# An antibody Fv interface with the endonuclease VapC

The target is the tRNA(fMet)-specific endonuclease VapC from Methanobrevibacter: MIFLETSFIINFHVLKIQNHERSKEIWEDIEDKEMAISEMVIYETLTVLRKLNQNNKKLKEVHDFLVNSQNIKVFEDVIYYEKALKETFINPVGFFDNLSHVVMLANSIKEIASFDKDFDIFEDIKRIY

The starting antibody Fv is: VH: QVQLVQSGAEVKKPGSSVKVSCKASGYEFEFHSLSWVRQAPGQGLEYLGYIFPYIGITNYNDKFKGRVTITADKSTSTAYMELSSLRSEDTAVYYCARLGMGIKDESKDVWGQGTMVTVSS VL: DVVMTQSPLSLPVTLGQPASISCRSSQSLLDSDGKNSLYWFQQRPGQSPRRLIYKASNRDSGVPDRFSGSGSGTDFTLKISRVEAEDVGVYYCMQKIKRRITFGQGTKLEIK

Binder residues carry the prefix H: (heavy chain) or L: (light chain) and are numbered sequentially along each chain. Unprefixed residues belong to the target. All structures and binding changes described here are computational predictions, not measurements.

The site combines helices and loops. It presents aromatic side chains (Phe12, His13, Trp27, Phe65), an acid-rich stretch from Glu25 to Glu34, and a polar segment from Asn68 to Asn71. Each trial modifies the parent sequence, meaning the best design up to that point.

## CDR-H1 and neighbouring heavy-chain loops

Trial 1 changes H:serine 33 to glycine, H:phenylalanine 52 to serine and H:lysine 104 to isoleucine, and ranks far worse. In the parent sequence, these residues respectively hydrogen-bond to Glu31, rest against Trp27 and form a salt bridge with Glu34. The variant has no reliably predicted binding position, and the three replacements cannot be judged separately.

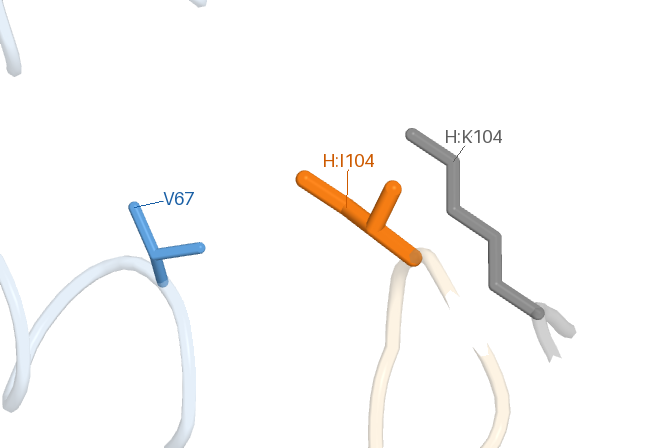
H:lysine 104 to isoleucine near Val67, with the old binder overlaid on the new pose (old side chain gray, new orange, target residues blue). Throughout, dashed lines are the polar contacts of just the one model drawn; a bond that most other predictions lack is treated as absent in the text.

Trial 2, H:phenylalanine 31 to tyrosine, is predicted to boost binding greatly. The ring stays against Phe65 and now also reaches Asn68, suggesting that a hydroxyl-bearing aromatic suits this boundary between nonpolar and polar surface. Elsewhere, L:Ser32 gains a hydrogen bond to Lys33, although H:Lys104 loses its salt bridge and L:Asp31 approaches the like-charged Asp32. The replacement enters the parent sequence.

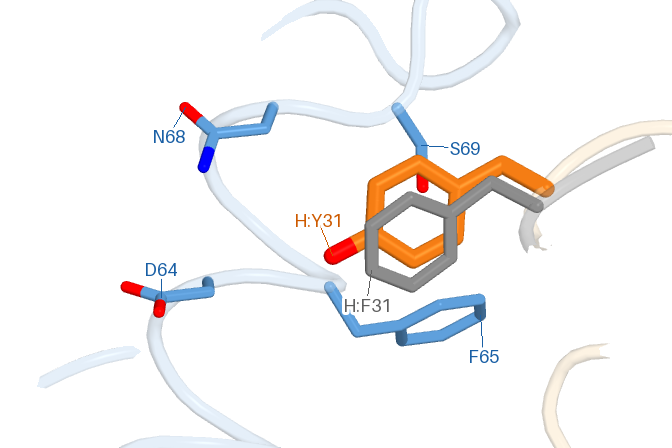
H:phenylalanine 31 to tyrosine, with Asp64, Phe65, Asn68 and Ser69.

## CDR-H2 and the light chain along the acidic stretch

Trial 3 combines H:isoleucine 57 to tyrosine with L:tyrosine 39 to leucine and comes out far behind in the prediction. H:Ile57 nestles among Phe12, Lys24, Trp27 and Glu28, whereas L:Tyr39 only grazes Asp32. A bulky ring may fit poorly at H:57, but the modelled complex is too uncertain to show which replacement is responsible.

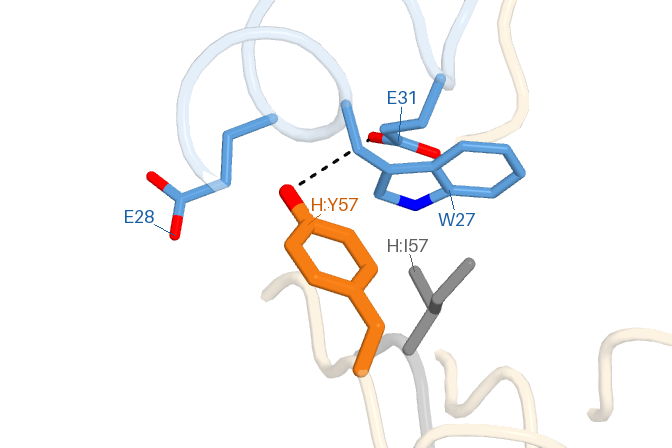
H:isoleucine 57 to tyrosine near Trp27, Glu28 and Glu31, with the old binder overlaid on the new pose.

With L:lysine 96 to histidine and L:arginine 99 to tyrosine, trial 4 ranks far worse. The original side chains form salt bridges with Glu31 and Asp29, respectively. No dependable arrangement emerges for the variant, plausibly because largely neutral rings cannot complement these carboxylates as the positive charges do.

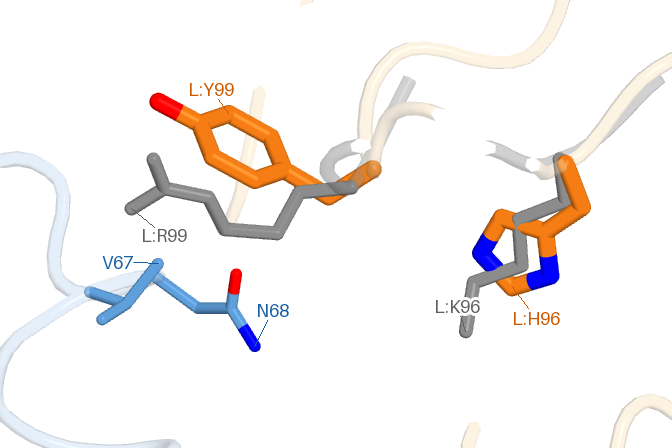
L:lysine 96 to histidine and L:arginine 99 to tyrosine near Val67 and Asn68, with the old binder superimposed on the new pose.

Trial 5 changes H:isoleucine 57 to methionine, H:methionine 101 to arginine and L:arginine 99 to tyrosine, and is predicted to diminish binding sharply. H:Met57 retains Lys24, Trp27 and Glu28 as neighbours but loses Phe12. H:Arg101 lies against Asn71, whereas the methionine brushes Asp32. L:Tyr99 only skims Glu28 and Asp29, and its missing salt bridge is one possible cause of the decline.

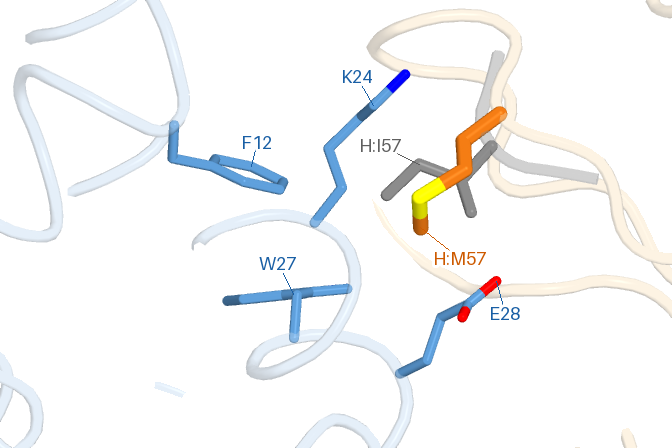
H:isoleucine 57 to methionine, with Phe12, Lys24, Trp27 and Glu28.

## The aromatic patch

Trial 6, H:tyrosine 31 to asparagine with H:phenylalanine 52 to valine, falls far behind in the prediction. It removes one ring from Phe65 and Asn68 and another from Trp27. The smaller side chains probably cover this surface poorly, although their contacts cannot be assigned with confidence.

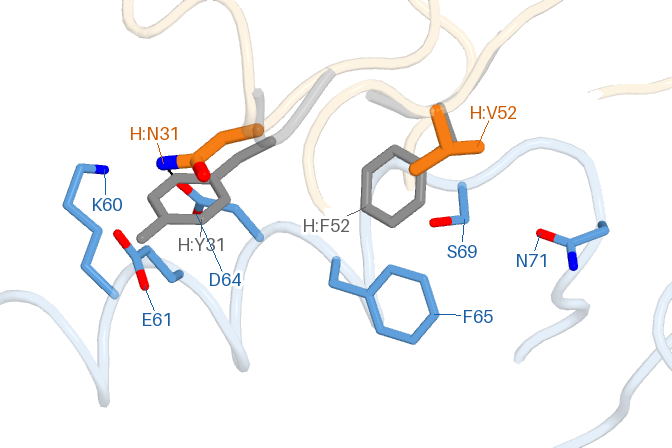
H:tyrosine 31 to asparagine and H:phenylalanine 52 to valine near Glu61, Asp64, Phe65 and Asn71, with the old binder overlaid on the new pose.

In trial 7, H:tyrosine 54 to arginine, H:isoleucine 57 to valine and L:aspartate 33 to serine together rank far worse. H:Tyr54 contacts Phe12, His13 and Phe65 and hydrogen-bonds to His13 and the Glu61 backbone, an arrangement that flexible arginine may not reproduce. Valine also shortens the well-packed H:57 side chain, while L:Asp33 has only a marginal contact with Lys33 to lose. The variant's placement is unresolved, so the cause remains open.

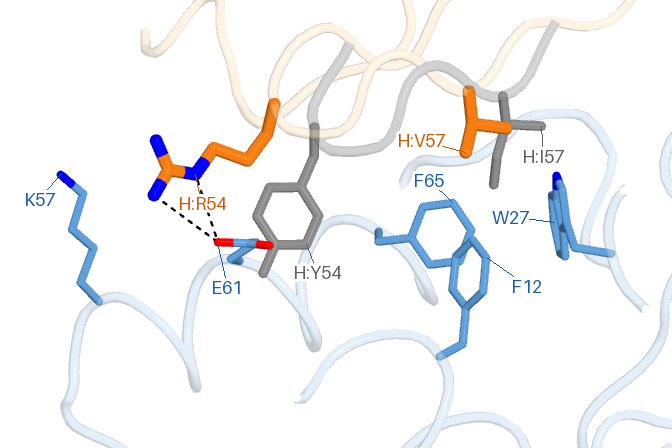
H:tyrosine 54 to arginine and H:isoleucine 57 to valine near Phe12, Trp27, Glu61 and Phe65, with the old binder superimposed on the new pose.

Trial 8 changes only H:phenylalanine 52 to asparagine and is predicted to diminish binding greatly. Contact with Trp27 gives way to a hydrogen bond with Glu31, and the binder shifts. H:Ser33 and H:Tyr50 lose their hydrogen bonds to Glu31 and Glu28, and H:Tyr54 leaves Phe12. The phenyl ring therefore appears to hold its neighbours in register. The parent sequence remains that of trial 2.

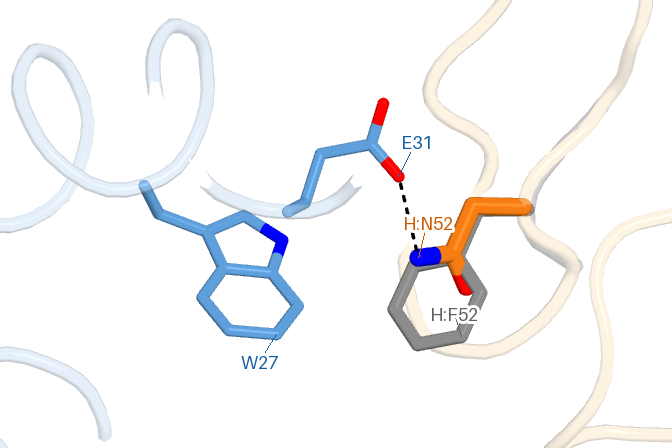
H:phenylalanine 52 to asparagine near Trp27 and Glu31, with the old binder overlaid on the new pose.

## The polar segment and adjoining helices

Trial 9 changes H:glutamate 28 to glutamine and H:glutamate 106 to tyrosine, and comes out ahead in the prediction. Neither glutamate has a steady target contact. H:Gln28 hydrogen-bonds to the backbone of Asn68 and Gln70 and rests on Gln70. H:Tyr106 hydrogen-bonds to the Gln70 backbone and lies against Gln70 and Asn71.

Both new side chains can donate hydrogen bonds, and shedding negative charge may also help near an acidic site. Elsewhere, H:Tyr54 gains contact with Glu61, H:Met101 settles against Asp32, and the salt bridge from H:Lys104 to Glu34 returns. Both replacements are carried forward.

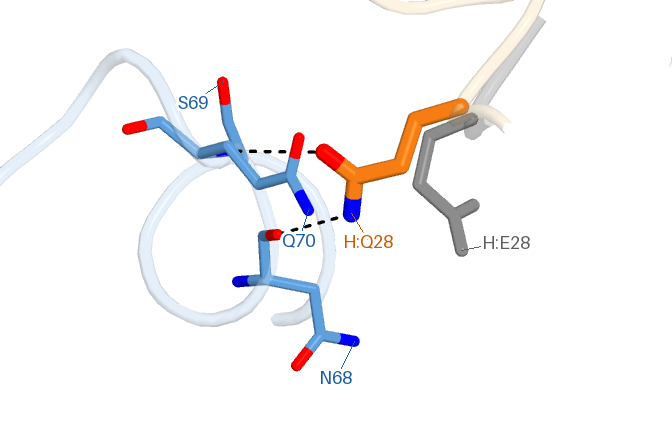
H:glutamate 28 to glutamine, with Asn68, Ser69 and Gln70.

Trial 10 combines H:tyrosine 31 to glutamate, H:tyrosine 54 to glycine and H:serine 107 to proline, and ranks far worse. Both tyrosines touch Phe65 and hydrogen-bond to the target, whereas H:Ser107 has no stable partner. No trustworthy complex is predicted. Loss of the two rings is a likely reason, though proline could also distort CDR-H3.

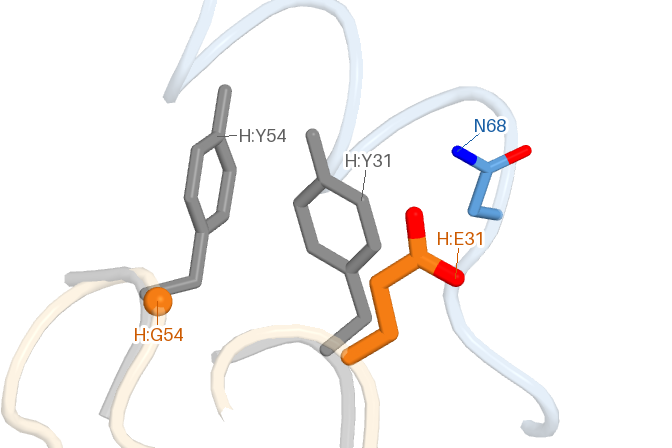
H:tyrosine 31 to glutamate and H:tyrosine 54 to glycine near Asn68, with the old binder superimposed on the new pose.

Trial 11 changes H:tyrosine 54 to histidine, H:isoleucine 57 to methionine and H:serine 107 to alanine, and is predicted to boost binding. H:His54 keeps the His13 hydrogen bond and the contacts with His13, Glu61 and Phe65, but gives up Phe12 and the backbone hydrogen bond. H:Met57 retains Phe12 and Lys24 but not Glu28, and H:Ala107 makes no steady contact.

H:Tyr31 gains a hydrogen bond to the Asp64 backbone, while the links from L:Ser32 to Lys33, L:Lys55 to Asp32 and L:Arg99 to Asp29 disappear. These contacts do not readily explain the improvement. All three replacements join the parent sequence.

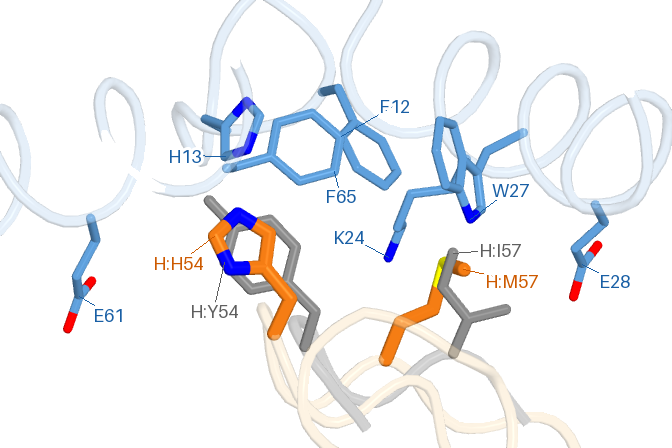
H:tyrosine 54 to histidine and H:isoleucine 57 to methionine, with target residues including Phe12, His13, Lys24, Glu61 and Phe65.

Trial 12, H:glutamine 28 to aspartate, ranks worse. The backbone hydrogen bonds to Asn68 and Gln70 vanish, leaving a glancing contact with Asn68. Since the earlier glutamate also fails to engage here, the neutral, hydrogen-donating amide seems to matter beyond length alone.

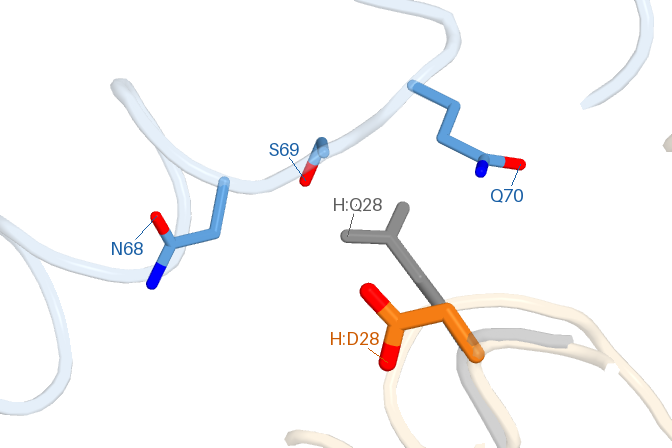
H:glutamine 28 to aspartate, with Asn68, Ser69 and Gln70.

## Around target Glu31 and Asp32

Trial 13, H:histidine 32 to lysine, leaves predicted binding essentially unchanged. The histidine has no steady partner, and the lysine only grazes Glu31 and Asn71. Glu31 gains a backbone hydrogen bond involving H:Ser33 and contact with H:Phe52, but loses its salt bridge to L:Lys96, while L:Lys98 nears the like-charged Arg22. These effects may cancel, and the replacement is not kept.

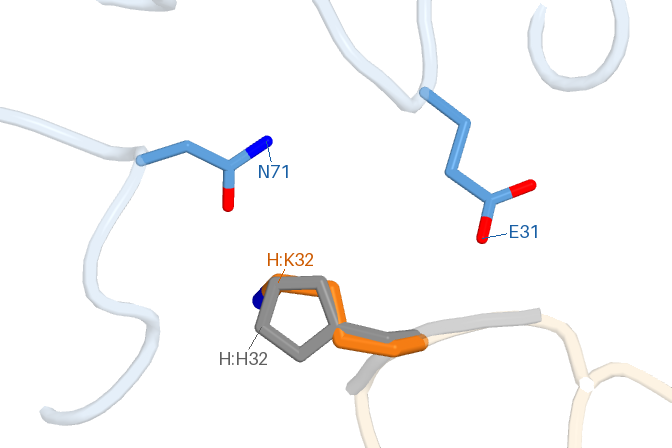
H:histidine 32 to lysine, with Glu31 and Asn71.

Trial 14 changes H:methionine 101 to arginine and L:arginine 99 to tyrosine, and comes out far behind in the prediction. H:Arg101 scarcely reaches Asp32, against which the methionine sits. L:Tyr99 keeps contact with Glu28 but lacks the arginine's salt bridge, now to Glu25, and H:Tyr106 loses Asn71. This suggests that the pair also accounts for trial 5, although neither member is tested alone.

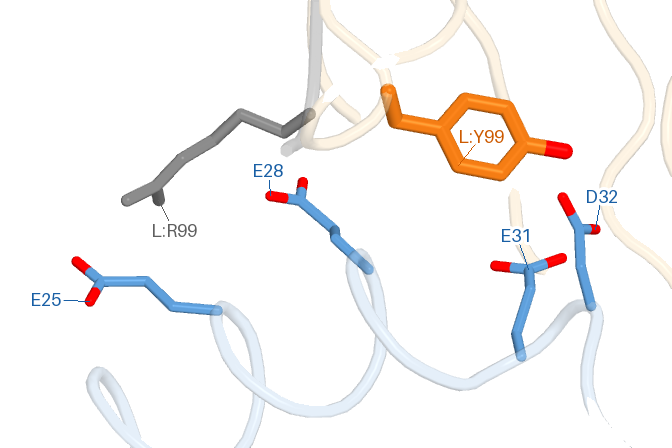
L:arginine 99 to tyrosine, with Glu25, Glu28, Glu31 and Asp32.

## The whole interface

The best design comes from trial 11 and ranks far better than the start. It carries H:Gln28, H:Tyr31, H:His54, H:Met57, H:Tyr106 and H:Ala107, with an unchanged light chain: VH: QVQLVQSGAEVKKPGSSVKVSCKASGYQFEYHSLSWVRQAPGQGLEYLGYIFPHIGMTNYNDKFKGRVTITADKSTSTAYMELSSLRSEDTAVYYCARLGMGIKDYAKDVWGQGTMVTVSS VL: DVVMTQSPLSLPVTLGQPASISCRSSQSLLDSDGKNSLYWFQQRPGQSPRRLIYKASNRDSGVPDRFSGSGSGTDFTLKISRVEAEDVGVYYCMQKIKRRITFGQGTKLEIK

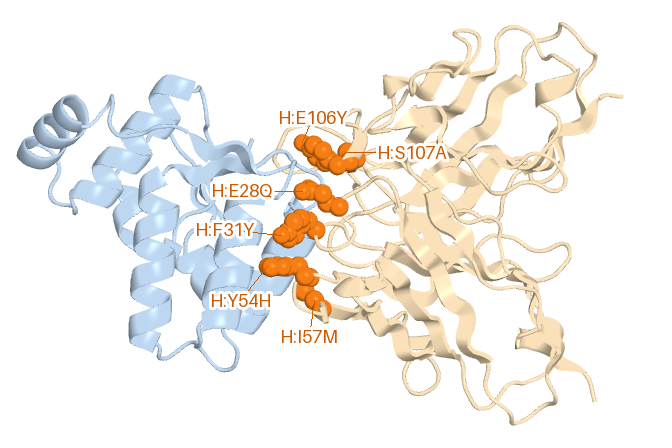
The final complex, with the target pale blue, the binder pale orange and side chains that differ from the start as orange spheres.

The predictions favor rings over the target's aromatic patch: tyrosine at H:31 against Phe65 and Asn68, and phenylalanine at H:52 against Trp27, each supported by a single replacement. Histidine or tyrosine at H:54 supplies a hydrogen-bonding ring for His13, and methionine or isoleucine at H:57 covers Phe12 and Lys24.

Near Gln70, the predictions favor neutral hydrogen-bond donors, namely glutamine at H:28 and, tested only alongside it, tyrosine at H:106. Along the acidic stretch, they favor keeping positive charges at L:96 and L:99 and methionine at H:101, although that evidence comes from combined replacements. They argue against acids at H:28, nonaromatic substitutes for the central rings, and trading the light chain's salt bridges for neutral aromatics.